Client: The target is Protein takeout from Thripinae: MKGKYRVNGKVLVLPIQGEGDCELRLENATGLFDVNARYLKNGGEKYAEVTDFRVEFNTTRLRMRFDNLFNGNAELSTQMNKFLNDNWVDILQELKPGVLEAFGGAFKEIANRIFLKVPFDKLFLP

The starting minibinder is: DDDDDLPVEVKVTISANKDDNTVSVRVEFTIKDDDDPFEILLLIGLTVLGTIPAAFKIIENGDDDEEDEEQAEEEAQEVVNAAIELFKELN

Structure prediction before any mutation:
Amino acid sequence: MKGKYRVNGKVLVLPIQGEGDCELRLENATGLFDVNARYLKNGGEKYAEVTDFRVEFNTTRLRMRFDNLFNGNAELSTQMNKFLNDNWVDILQELKPGVLEAFGGAFKEIANRIFLKVPFDKLFLP
Amino acid sequence: DDDDDLPVEVKVTISANKDDNTVSVRVEFTIKDDDDPFEILLLIGLTVLGTIPAAFKIIENGDDDEEDEEQAEEEAQEVVNAAIELFKELN
Repeated sequence: MKGKYRVNGKVLVLPIQGEGDCELRLENATGLFDVNARYLKNGGEKYAEVTDFRVEFNTTRLRMRFDNLFNGNAELSTQMNKFLNDNWVDILQELKPGVLEAFGGAFKEIANRIFLKVPFDKLFLP
Repeated sequence: DDDDDLPVEVKVTISANKDDNTVSVRVEFTIKDDDDPFEILLLIGLTVLGTIPAAFKIIENGDDDEEDEEQAEEEAQEVVNAAIELFKELN
């Protein structure tokens, strides 16, 4: 996964600053979607409601490359990239819960905007 | 055979509880190293929402036996596999 980044703050306890290209690679990544829904009756019609949409994600390795850290200072950039990759578990643990919650919330919202407005019997039609 | 080389391996589990009028759909999947994890999560998430109606069919048929759940799981698995294959052809 390649992209652009901009950061000015802290990672774990170290300051980090930079803007440029980045690359993230996940090895042996697995995901899990765990969706719970219930049956509702409203106005003589039956509806489905998603009550929970859980997203989980695991990997055996995260590899990171951030170009142009610290205004292109090669020593600081190399040392920070090494730090990020050496501590990838802690980095992932810090960022992952927010990202996964955002995905689950979005999917639940999308689902319920359709399911609660379209009677269940009509959801099967191609 | 080229059909065995799917970009994502997917397993679908469906269970229903008629006493609570609830269903659970669990989808476990792998992401290949050369795939974009963000795109795969979006694809599978949207596809999983399409499987919810099939899961509720179990409750409406009045059966909670393993055969109906297995049939719904097979149908959901086929839908997810087809969506993944179509996505790969479009990209």

How does it sit?

Consultant: The structures and outcomes here come from a structural model, so they are plausible predictions that no experiment has verified. The binder's second strand pairs with a target strand through backbone hydrogen bonds, from target A29 to Y39. Its first helix covers a hydrophobic surface that includes target F33, F103 and F107, with binder F56 lying against target Y39, A48 and F120.

Client: What do L41P, G45E and L46F do together?

Consultant: Predicted binding is far weaker. The variant has no reliable placement, so its contacts are unknown. In the parent, these helix positions face target phenylalanines. Proline may disrupt the helix, and glutamate would probably bury a charge among those rings.

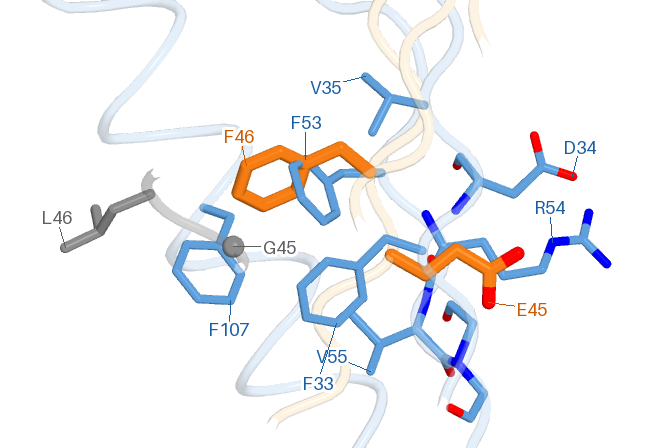
G45E and L46F are overlaid on the parent's pose near target F33, F53 and F107, with old side chains gray, new ones orange and target residues blue. Here and below, any dashes link polar atoms that lie close in one sampled model; some don't hold up in repeat predictions, and the text doesn't count them.

Client: And V23D with F56Y?

Consultant: Computed binding goes down sharply. Binder D23 keeps the strand pairing and hydrogen bonds to target Y39, but stops nestling against target A37. Binder Y56 loses target A37, R38 and A48. Both swaps add polarity where nonpolar packing seems preferred.

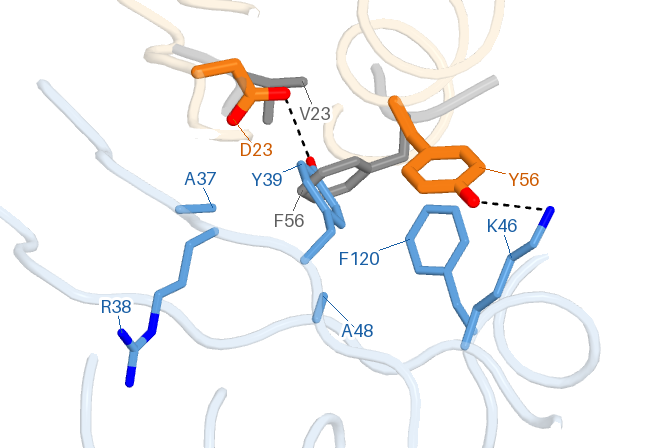
F56Y and V23D appear beside target A37, Y39 and F120.

Client: What about L49I and F56L?

Consultant: Predicted binding is stronger, and this variant becomes the parent. Binder I49 keeps target A111 and trades F53 for F107, I110 and F115. Binder L56 retains all the phenylalanine's neighbours, and its backbone gains a hydrogen bond to target Y39. Either swap could be improving the fit.

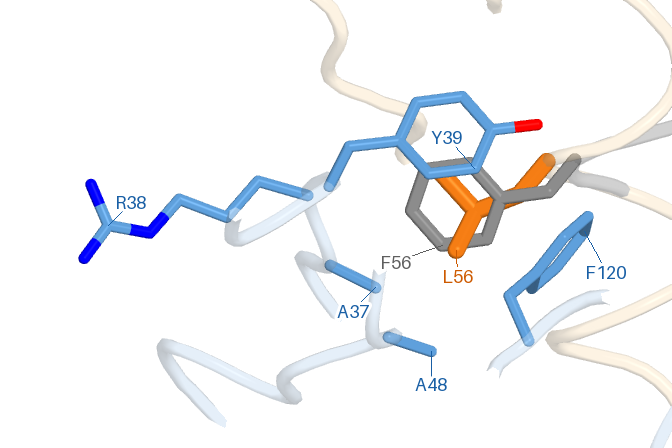
F56L is shown with target A37, R38, Y39, A48 and F120.

Client: How do V27S and G45W fare?

Consultant: They are expected to reduce affinity. Binder S27 preserves the backbone bond to target F33. Where glycine made little contact, W45 reaches target F53, F107, I110 and A111, but the start of the binder's helix loses target L26 and F103. The bulky ring may prop the helix away.

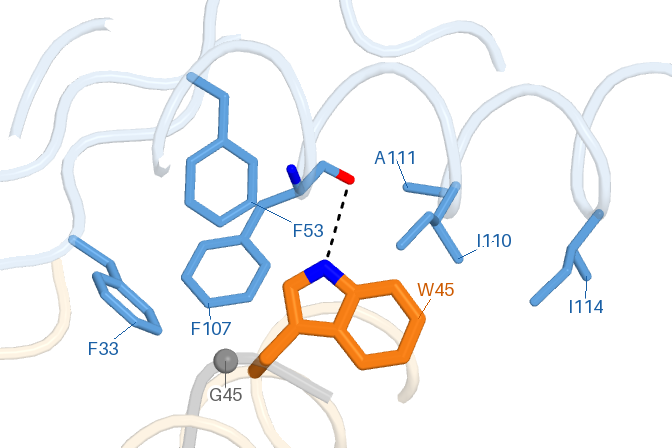
G45W sits among target F53, F107, I110 and A111.

Client: What happens with D36N and L56F?

Consultant: Computed binding goes down. Binder residue 36 touches target M1 either way. Restoring F56 keeps the same neighbours but loses the hydrogen bond to target Y39. That suggests leucine fits better, though removing the loop's charge could also matter.

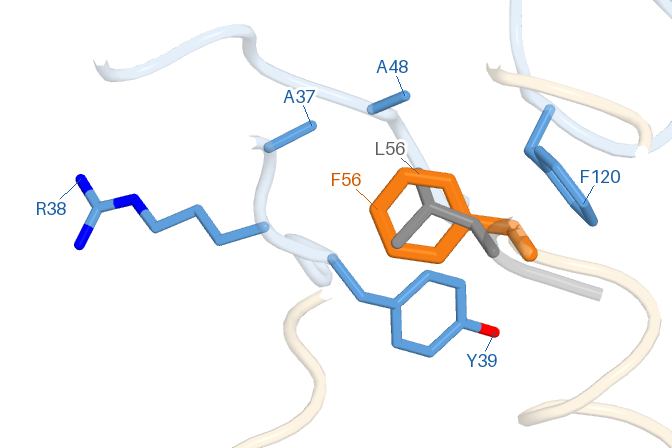
L56F is drawn against target Y39, A48 and F120.

Client: And R26N, E28S and L56Y?

Consultant: Predicted binding is weaker. Binder R26 and E28 both rest on target L32, and the arginine forms a salt bridge with target D34. Their shorter replacements only graze that strand. Binder Y56 hydrogen bonds to the target backbone from A37 to Y39, apparently without making up the loss.

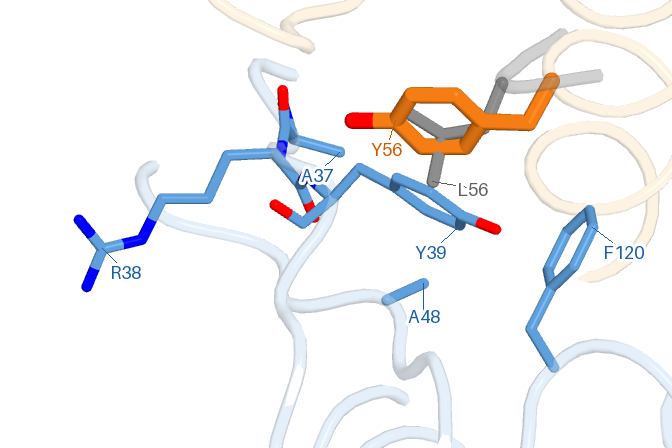
L56Y appears alongside target A37, R38 and Y39.

Client: What comes of T30Y with L56V?

Consultant: Computed binding is about level, so the parent stays. Binder Y30 gains packing and a hydrogen bond with target N28, while the smaller V56 loses target A37 and R38 and the hydrogen bond to Y39. Gain and loss may cancel.

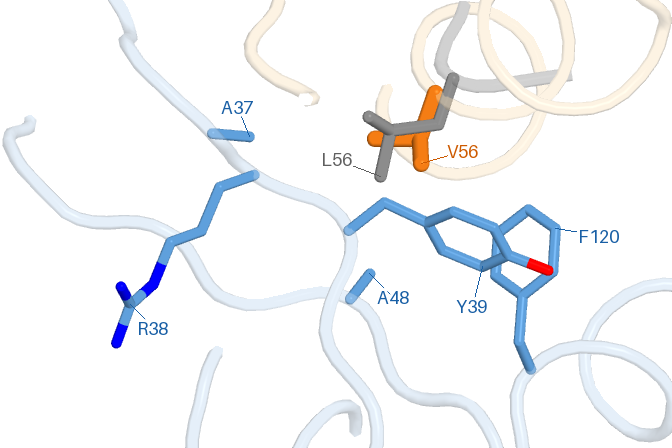
L56V is shown near target A37, Y39, A48 and F120.

Client: How about V25K and P53L?

Consultant: The pair is expected to reduce affinity greatly, and no dependable bound arrangement emerges. In the parent, binder V25 pairs with target V35, and P53 lies against target F115 and L123. Lysine may bring charge into a nonpolar seam, or leucine may crowd the proline's site.

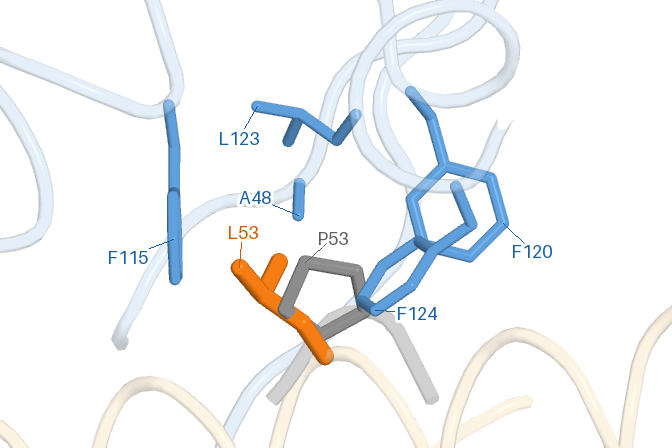
P53L is pictured with target F115, F120, L123 and F124.

Client: What do E28A and I59T change?

Consultant: Predicted binding is essentially unchanged, and the parent is kept. Binder A28 largely lets go of target L32, as T59 does of target Y39. Those two contacts therefore seem to contribute little.

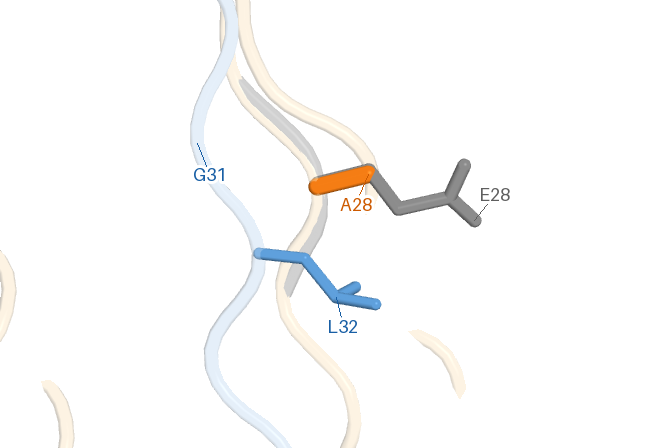
E28A lies beside target G31 and L32.

Client: And N21K with P37Q?

Consultant: Computed binding goes up, making this the new parent. Binder K21 holds target Y39 much as asparagine did. Binder Q37 gives up the proline's contact with target M1, but stays against target L26 and adds a hydrogen bond to its backbone. That bond, which proline cannot donate, may help, though the swaps are not separated.

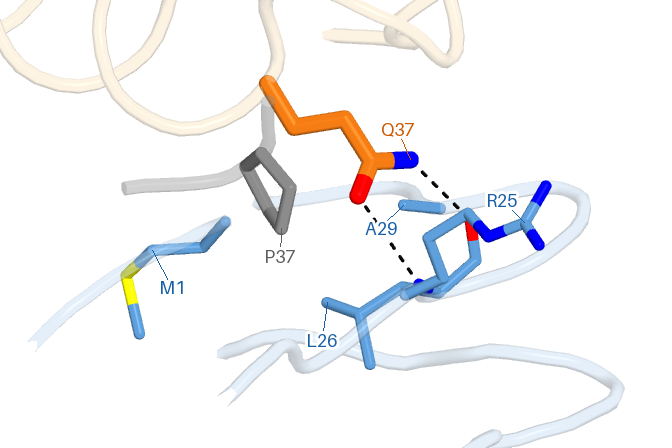
P37Q is drawn with target M1, R25, L26 and A29.

Client: What about V27L and G45I?

Consultant: Predicted binding is much weaker. Binder L27 keeps the strand pairing, and I45 presses on target F33, F53 and F107, which glycine only brushed. Meanwhile binder L41 loses target F103, and binder L46 loses target I110. The added side chain may act as a wedge.

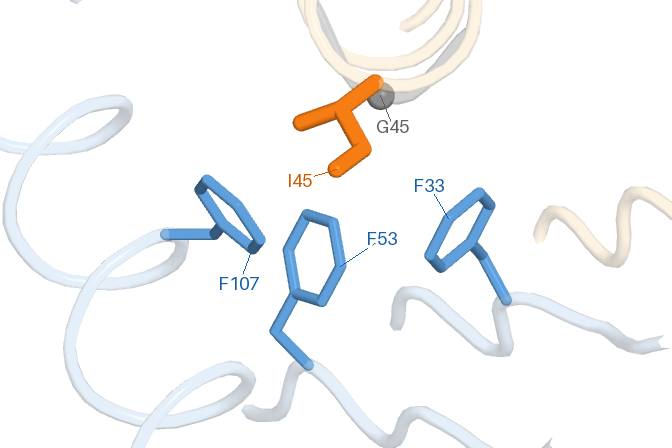
G45I faces target F33, F53 and F107.

Client: Suppose G45I comes with V27T and K57V?

Consultant: Computed binding again goes down steeply. Binder T27 still pairs with target F33, and V57 keeps the lysine's contacts with target F120 and F124. Binder I45 meets target F33 and F107, and the same neighbouring helix contacts disappear. The repetition points to crowding at position 45.

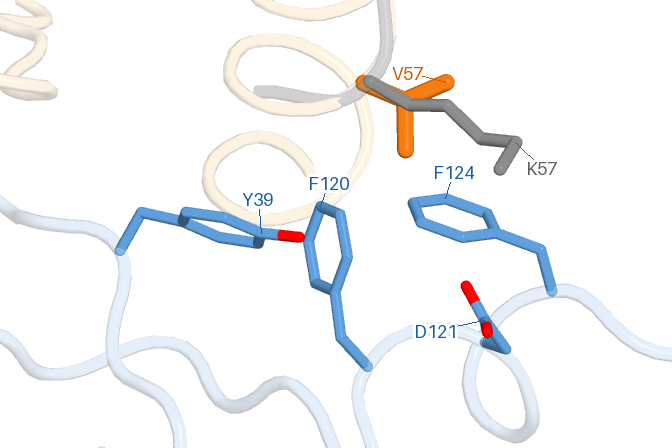
K57V appears near target F120, D121 and F124.

Client: How do V23I, D34G and A54I turn out?

Consultant: Together they are expected to reduce affinity. Binder I23 and I54 add packing on target A37 and F124 respectively, while loop position 34 remains peripheral. However, binder I31 and I52 lose contacts with the target strand, and L56 loses its hydrogen bond to target Y39. The extra bulk may shift the fit.

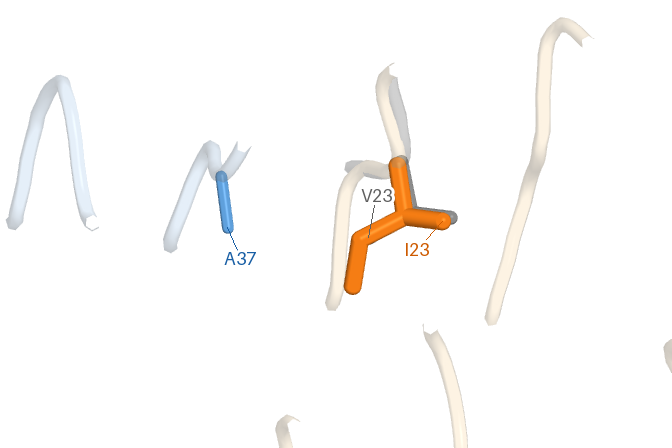
V23I is shown next to target A37.

Client: And L41F, I44L and I58K?

Consultant: These swaps are expected to enhance affinity, and all three carry forward. Binder F41 keeps target F33 and F103 and also reaches V55 and F107. Binder L44 stays on target F33, and position 58 has no consistent contact before or after. An aromatic ring joining the target's phenylalanine cluster is a likely explanation, but it is not tested alone.

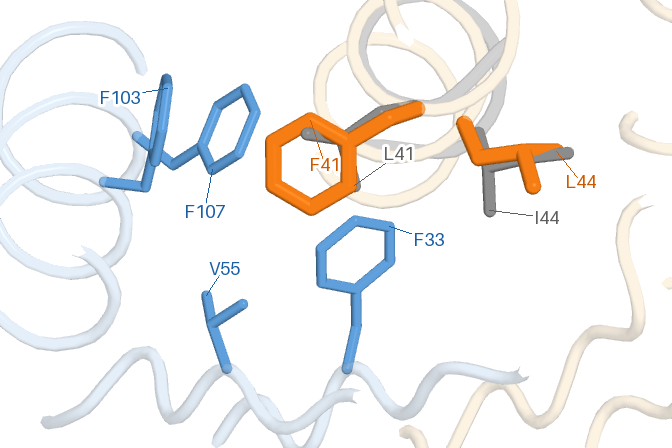
L41F and I44L are pictured with target F33, V55, F103 and F107.

Client: What follows from D33G and L56F?

Consultant: Predicted binding is weaker. Binder G33 gains backbone bonding to target N28, where aspartate had no lasting contact. Binder F56, though, loses target A48 and the hydrogen bond to Y39, again suggesting that leucine suits this site better.

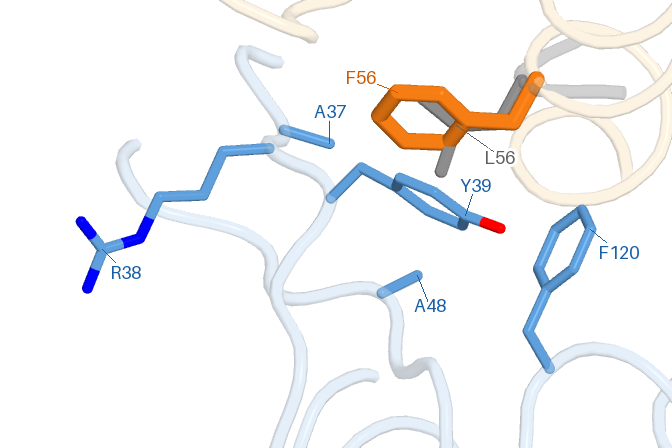
L56F sits beside target A37, Y39, A48 and F120.

Client: What about L42W with L56Y?

Consultant: Computed binding goes down a long way. Binder W42 rests on target F103 and F107, which leucine only skimmed, but Y56 keeps just target Y39 and F120. Binder I31 and V48 also lose packing against the target strand, so the two larger rings may be hard to accommodate.

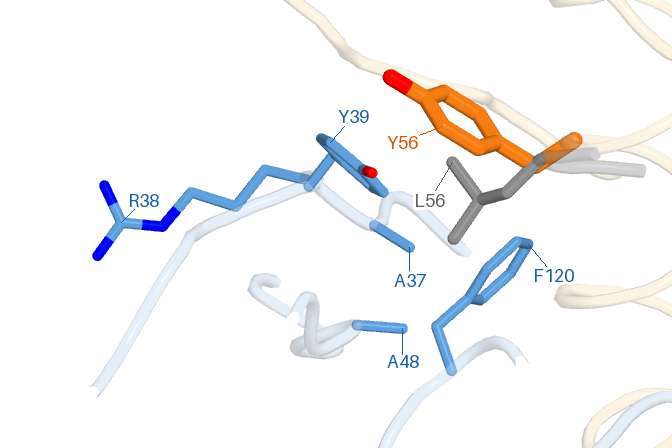
L56Y is drawn among target A37, Y39, A48 and F120.

Client: And L44Y with A54Y?

Consultant: Predicted binding is far weaker. Binder Y44 touches target F33 as leucine did, while Y54 gains packing on target F124 and a hydrogen bond to the backbone of target L125. Other contacts are both gained and lost, and they do not explain so large a drop.

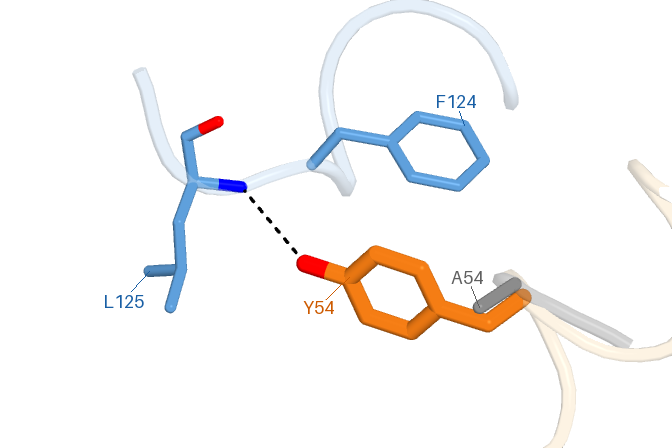
A54Y appears with target F124 and L125.

Client: Which design is best overall?

Consultant: It carries N21K, P37Q, L41F, I44L, L49I, F56L and I58K, and its predicted binding is far stronger than the starting design's: DDDDDLPVEVKVTISANKDDKTVSVRVEFTIKDDDDQFEIFLLLGLTVIGTIPAALKKIENGDDDEEDEEQAEEEAQEVVNAAIELFKELN

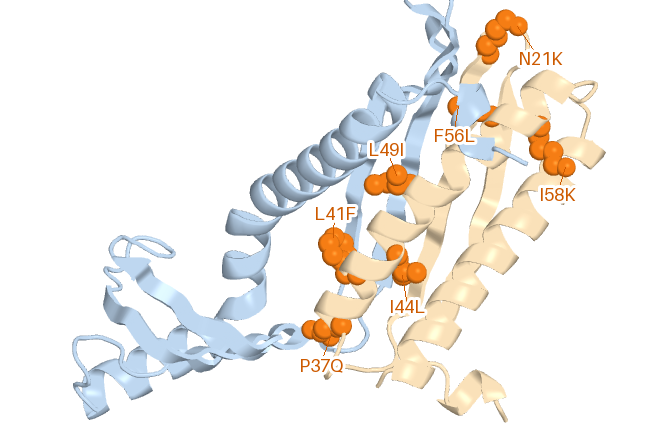
The final complex shows the target in pale blue and the binder in pale orange, with side chains that differ from the start as orange spheres.

Client: So what does this target want from a binder?

Consultant: The predictions favor a paired strand beside a closely fitting hydrophobic helix. Binder positions 21, 23, 25, 27, 29 and 31 supply the backbone bonds, with valines retained at 23, 25 and 27. On the helix, they favor a hydrogen bond donor at 37 for target L26, phenylalanine at 41 for the aromatic cluster, and aliphatic side chains at 44 and 49. Binder position 56 seems best served by leucine, set against target Y39, A48 and F120.

They argue against charge at binder positions 23 and 25, replacing G45 or P53, proline at 41, and aromatic rings at 56. Every swap comes with others, so these preferences are inferences. Across the variants, a larger side chain often gains contacts of its own while others vanish and predicted binding weakens, so each swap is best judged across the whole interface.